Interviewer: The target is a STAS-like domain-containing protein from Deinococcus: MEITKVSLVNIAKTSVCTSSEDGIRVYDTIITEFTKNHIVDLSFKDVKYVISAFLNAAIGQLYKDYSDTYLRERLALSHVNNEQLEILREVIANAKKYYTNMALYEEHRREILGDDDGED

The starting binder is an antibody Fv: VH: QVQLQQSGAELAKPGASVNLSCKASGYAFELYEIHWVKQRPGQGLEWIGYINPNSGYASYNQQFKDKATLTADKSSSTAYMQLSRLTYEDSSVYYCARRRLLFLGFYGQLEVWGTGTTVTVSS VL: DVLMTQIPLSLPVSLGDQASISCRSSQNLLLSDGDNLLEWYLQKPGQSPKLLIYKASKRFSGVPDRFSGSGSGTDFTLKISRVEAEDLGVYYCFQNSVESNTFGSGTKLEIK

Predicted complex (target, then binder):
Amino acid sequence: MEITKVSLVNIAKTSVCTSSEDGIRVYDTIITEFTKNHIVDLSFKDVKYVISAFLNAAIGQLYKDYSDTYLRERLALSHVNNEQLEILREVIANAKKYYTNMALYEEHRREILGDDDGED
Amino acid sequence: QVQLQQSGAELAKPGASVNLSCKASGYAFELYEIHWVKQRPGQGLEWIGYINPNSGYASYNQQFKDKATLTADKSSSTAYMQLSRLTYEDSSVYYCARRRLLFLGFYGQLEVWGTGTTVTVSS
Amino acid sequence: DVLMTQIPLSLPVSLGDQASISCRSSQNLLLSDGDNLLEWYLQKPGQSPKLLIYKASKRFSGVPDRFSGSGSGTDFTLKISRVEAEDLGVYYCFQNSVESNTFGSGTKLEIK
């Protein structure tokens, strides 16, 4: 299984990773590699500052369509420090809670309305 | 069968350098860090550092920053540790061990160890 | 730098005794999700170290249930409910962080 290195600084074009728009570009890169059945090594090399808004856009969003088990086998982290990792752990915890609640809502709706979710 | 095969014993003089190897087999080398650990005769374990063989990133114990250099070669599935400017204090058994890469903050453990390489520094 | 202190340094026991080993960290090892980055390793005579316990209290695969880990934050304990001959060796606590790692000084478990 192939590993692709994805650099936060290269995608953001800055060592200050604070833009949700740059986070979305990281997210898009990650899902593109996942469709190729690749593992992503997400590098924090040369990141001087990162905030939860960026990490939520880049990583938190993955929990909408990917299970925790899948991500634990496909998304590695490198050059991360303890502070950055704690910010990320909070982002992940919040994302799991948010998307779990969405999934339960959709399951309840389907049970009430039947299995008619339409093609769109 | 997952194995870490370490190079044979080294005899060196003070001031020299040695290069120790740790060859991995039975698993995807690029998915694991290789950690290095020192043990002086009759003494405890000292963590030296690790290498991520995919990215080339290495992290070191501060005490070993000017002593050890860690590298990895994915094509041969081998990690290396160079010990420089050897002194009598460097005479030890050196272990390698693997730890799974950090996936989404999921911490791995040093679950597979090599059998160790003895380095003896004497004049 | 994280300092790991083990007590006792030597623990003579009789077979069948309970053994208790303490490990103290100079820094808090408790993560925001409730996990502790603390592991226990055993090095039997003439062998490489082997993992026993991770996350302070979880037994690694194949480790007998007479081994138990407890504690949180800065203070941790490894207990062996009934010591067997194959348990002899040196026990090390280990802090497992992304920036640095530290072994404790070791506790030698030996038959008196």

Where does it sit?

Designer: Against the strand around target Leu75 to Leu77, neighbouring strand residues such as Ile3 and Asp41, and the adjoining loop and helices. Antibody residues carry HC or LC, for heavy or light chain, and unmarked residues are the target's. Numbering is sequential along each chain. All structures and effects here are computed, not measured.

Interviewer: What happens with HC L101F in CDR-H3 plus LC S97T in CDR-L3?

Designer: The pair is predicted to impair binding severely. HC Leu101 originally rests on Ala76, and LC Ser97 grazes Asn82. The mutant has no reliable placement, so contacts cannot explain the loss. The starting design remains the running best.

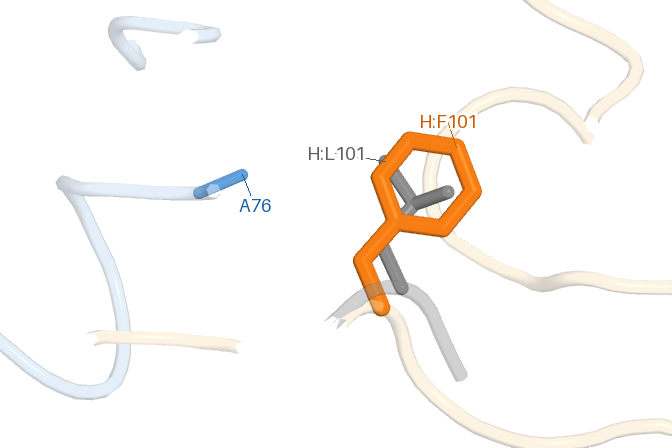
HC L101F beside Ala76, with the old side chain gray, the new one orange and target residues blue. Each close-up shows one of several predicted models, with close polar atoms joined by dashes; only those that persist from model to model count as bonds in the text.

Interviewer: And HC S55D, in CDR-H2?

Designer: It is predicted to improve binding, and becomes the running best. Serine only brushes the target, whereas aspartate forms a salt bridge with Lys5 and a hydrogen bond to His79. A negative charge seems to suit these neighbours.

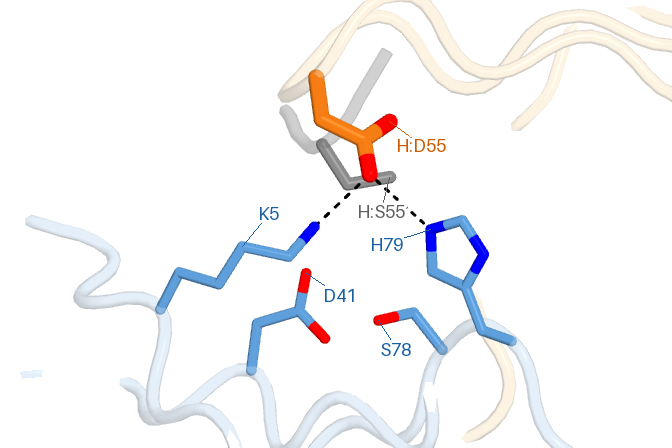
HC S55D with Lys5, Asp41, Ser78 and His79.

Interviewer: What about HC N52S, in the same loop?

Designer: Predicted binding is essentially unchanged, so it is not kept. Asparagine hardly reaches Ser78 and serine makes no consistent contact, so there is probably little to lose.

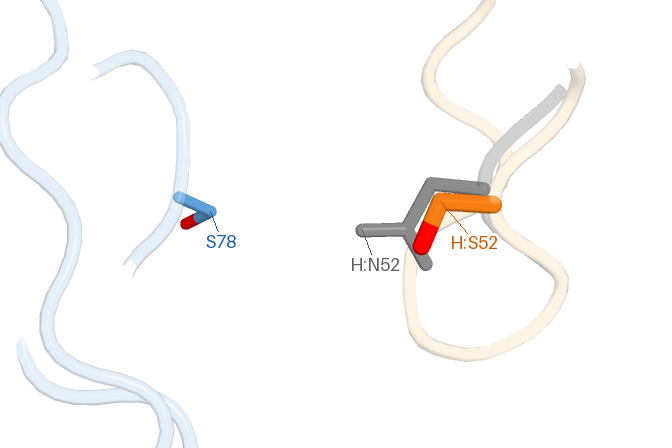
HC N52S near Ser78.

Interviewer: How do HC L102S and HC L104E fare, both in CDR-H3?

Designer: They are predicted to impair binding greatly. HC Ser102 keeps the backbone hydrogen bond to Leu77 but loses Leu85. HC Leu104 fits among Tyr63, Leu71, Leu75 and Ile92. Glutamate there bonds to Tyr63 and Lys96, but gives up the backbone bond to Leu75 and approaches the like-charged Asp68. Either mutation could be costly on this oily surface.

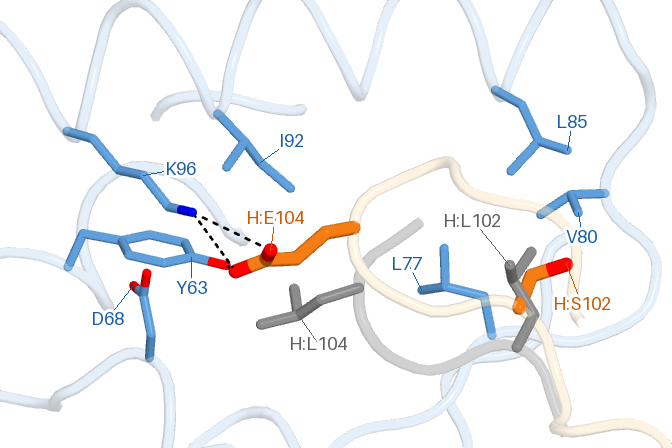
HC L102S and HC L104E with Tyr63, Asp68, Leu77, Leu85, Ile92 and Lys96.

Interviewer: And HC L104G alone?

Designer: That is predicted to impair binding. Glycine retains the backbone bond to Leu75 but leaves the hydrophobic pocket empty, suggesting that the leucine side chain itself matters.

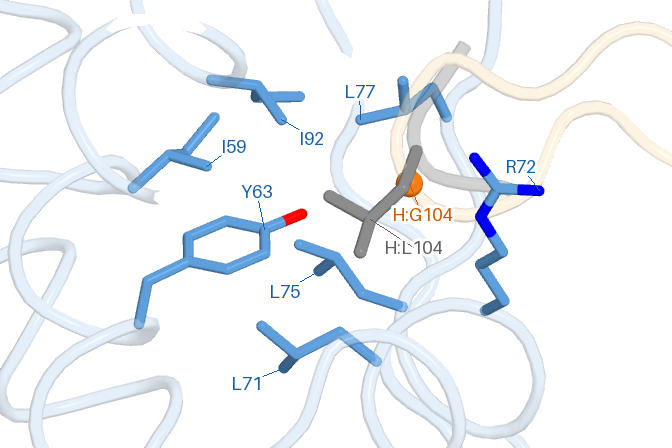
HC L104G with Tyr63, Leu71, Leu75 and Ile92.

Interviewer: What of HC F103W with HC F106V, also in CDR-H3?

Designer: This step is predicted to impair binding sharply. HC Phe103 spans Ile39 and Arg72 through Ala76, while HC Phe106 leans on Arg72. No dependable structure emerges after the mutations, so the cause stays unclear.

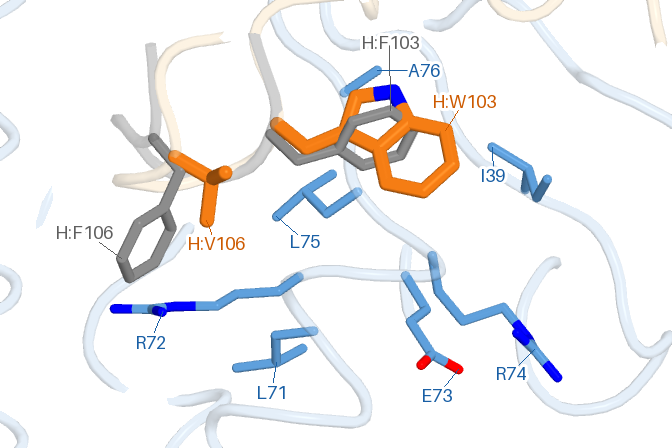
HC F103W and HC F106V with Ile39 and Leu71 through Ala76.

Interviewer: What does HC L102F do?

Designer: Even alone, it is predicted to impair binding heavily. Phenylalanine still touches Leu77 and Leu85 and keeps the backbone bond. However, Arg89 loses its hydrogen bond to HC Gly105 and its salt bridge with LC Asp35. The bulkier ring may disturb that arrangement.

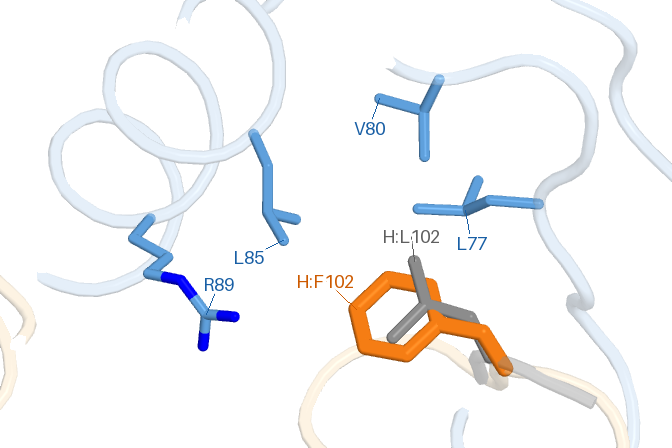
HC L102F with Leu77, Val80, Leu85 and Arg89.

Interviewer: And HC Y57Q, back in CDR-H2?

Designer: Binding is predicted to stay about level. Glutamine lies against His79 as tyrosine does, so the ring looks dispensable. Elsewhere, new hydrogen bonds appear while the HC Asp55 bridge to Lys5 goes. The running best still carries only HC S55D.

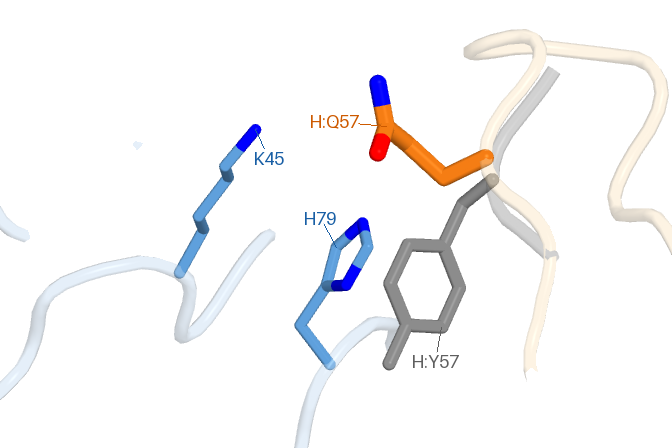
HC Y57Q with Lys45 and His79.

Interviewer: How about HC L102I with HC F106Y?

Designer: Together they are predicted to improve binding, and both join the running best. Isoleucine preserves leucine's contacts with Leu77 and Leu85. Tyrosine still leans on Arg72 and adds hydrogen bonds to Arg72 and Lys96. Those bonds might help, but neither mutation is tested alone.

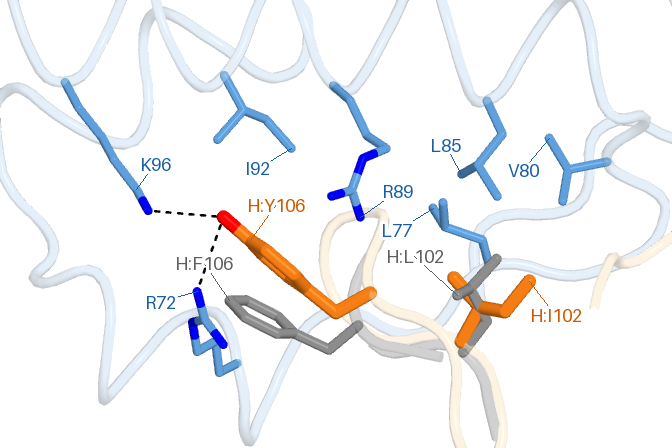
HC L102I and HC F106Y with Arg72, Leu77, Leu85 and Lys96.

Interviewer: What comes of HC F103M?

Designer: Methionine is predicted to impair binding. It covers Arg72 through Ala76 but misses Ile39, and HC Arg100 loses a hydrogen bond to the Arg72 backbone. A flat, rigid ring may support this patch better than a flexible chain.

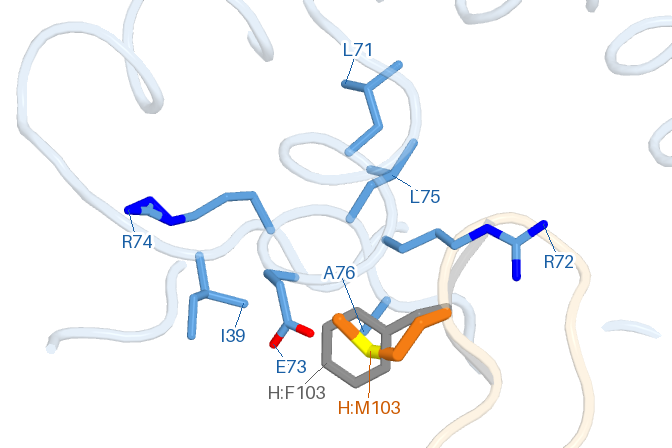
HC F103M with Ile39 and Leu71 through Ala76.

Interviewer: And HC L101V with LC E99L, in CDR-L3?

Designer: These are predicted to impair binding. The shorter valine scarcely reaches Ala76. Leucine stays against Asn81 but cannot reproduce glutamate's hydrogen bonds to the side chain and backbone of Asn82. Either loss could be responsible.

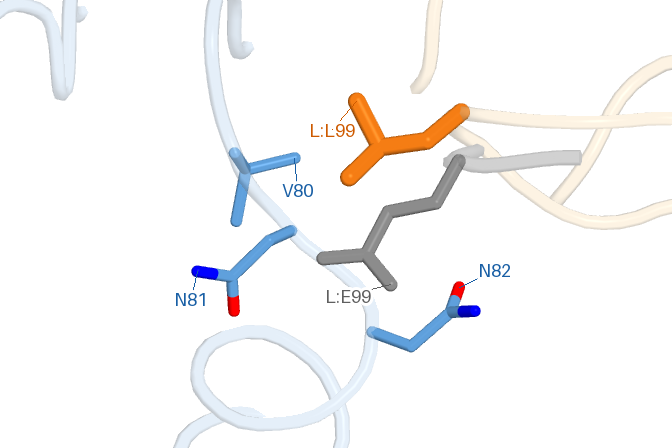
LC E99L with Val80, Asn81 and Asn82.

Interviewer: What about HC L104Q with LC S97R?

Designer: They are predicted to impair binding substantially. Glutamine hydrogen-bonds to Tyr63, Asp68 and Arg72 but loses Ile92. Arginine gains a salt bridge with Glu86 and a bond to Asn82, while LC Val98 leaves Asn81 and Asn82. The new polar bonds apparently fail to repay the lost packing.

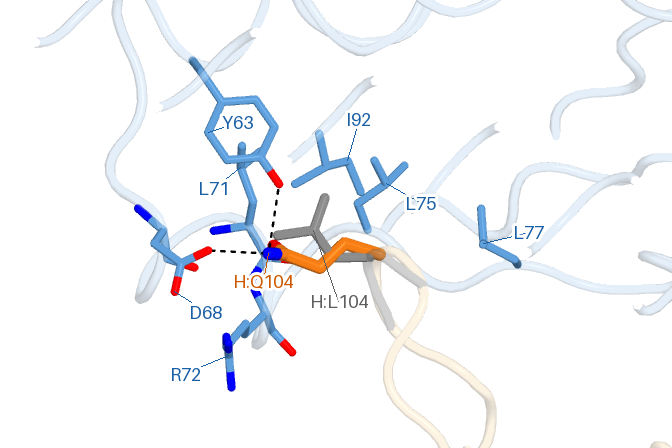
HC L104Q with Tyr63, Asp68, Arg72 and Ile92.

Interviewer: And HC N54Y, in CDR-H2, with HC L101R?

Designer: The combination is predicted to improve binding, and both enter the running best. Tyrosine settles against Ile3 and Asp41, which asparagine only skims. Arginine exchanges leucine's Ala76 contact for a salt bridge with Asp41. Both plausibly benefit from longer reach, though their shares cannot be separated.

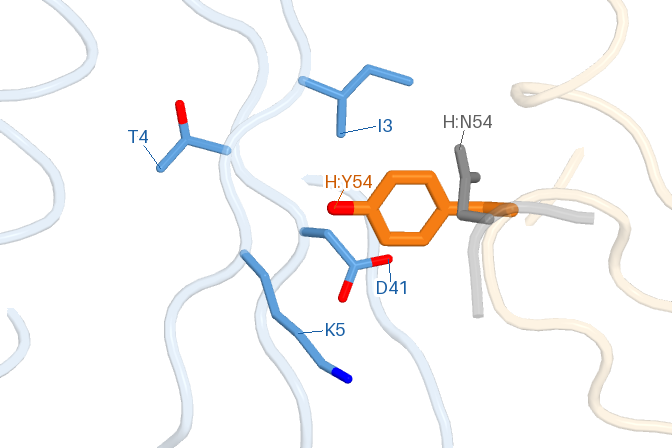
HC N54Y with Ile3, Thr4, Lys5 and Asp41.

Interviewer: How does HC I102W fare with LC S32T, in CDR-L1?

Designer: The step is predicted to impair binding drastically. Threonine keeps serine's hydrogen bonds to Glu86. Tryptophan retains the backbone bond to Leu77 but no longer nestles against that residue, and HC Gly105 again loses Arg89. The resemblance to HC L102F points toward bulk, without clearing the threonine.

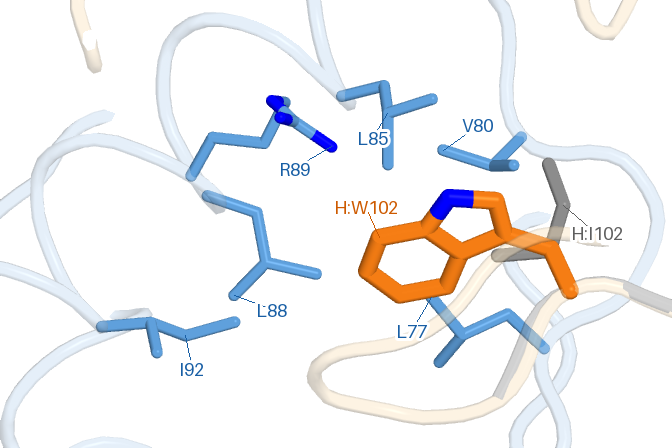
HC I102W with Leu77, Leu85, Leu88 and Arg89.

Interviewer: And HC Y106F with LC V98Y, in CDR-L3?

Designer: The prediction is little change in binding, so neither is kept. HC Phe106 holds Arg72 but loses Arg89 and the Lys96 bond. LC Tyr98 keeps Val80 and trades Asn81 and Asn82 for Leu85. The effects may cancel, or the HC Tyr106 hydroxyl may matter little.

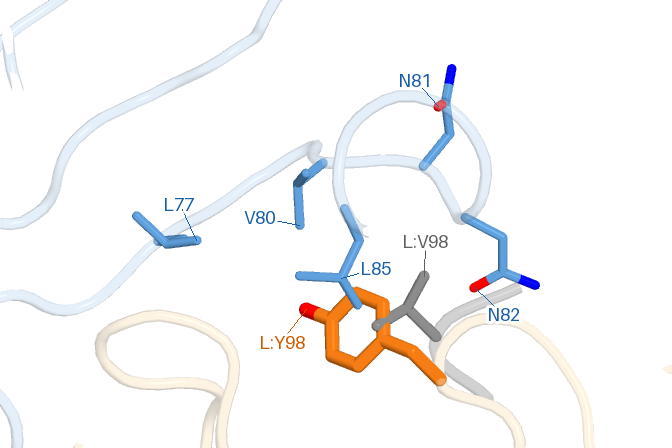
LC V98Y with Val80, Asn81, Asn82 and Leu85.

Interviewer: Which design is best overall?

Designer: The one with HC N54Y, S55D, L101R, L102I and F106Y and an unchanged LC. Its interface is confidently modelled, and it is predicted to bind far better than the start: VH: QVQLQQSGAELAKPGASVNLSCKASGYAFELYEIHWVKQRPGQGLEWIGYINPYDGYASYNQQFKDKATLTADKSSSTAYMQLSRLTYEDSSVYYCARRRRIFLGYYGQLEVWGTGTTVTVSS VL: DVLMTQIPLSLPVSLGDQASISCRSSQNLLLSDGDNLLEWYLQKPGQSPKLLIYKASKRFSGVPDRFSGSGSGTDFTLKISRVEAEDLGVYYCFQNSVESNTFGSGTKLEIK

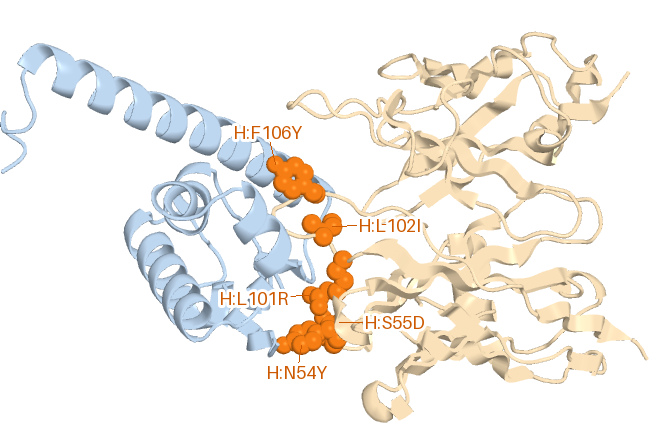
The final complex, with the target pale blue, the binder pale orange and side chains that differ from the start as orange spheres.

Interviewer: So what does this target want?

Designer: The predictions favor a CDR-H3 that hydrogen-bonds through its backbone to Leu75 and Leu77, with isoleucine or leucine at HC 102, phenylalanine at HC 103 and leucine filling the pocket at HC 104.

Around that core, they favor HC Asp55 near His79 and Lys5, although its Lys5 bridge is absent from the final model. HC Tyr54 and HC Arg101 are favored as a pair near Asp41. The best design also keeps an aromatic ring at HC 106, LC Glu99 bonded to Asn82, and LC Asp33 and LC Asp35 paired with Arg89. HC 52 and HC 57 appear tolerant.

The predictions argue against aromatic bulk at HC 102, methionine at HC 103, and emptying the HC 104 pocket. Polar residues in that pocket also look unfavorable, though they appear only alongside other mutations.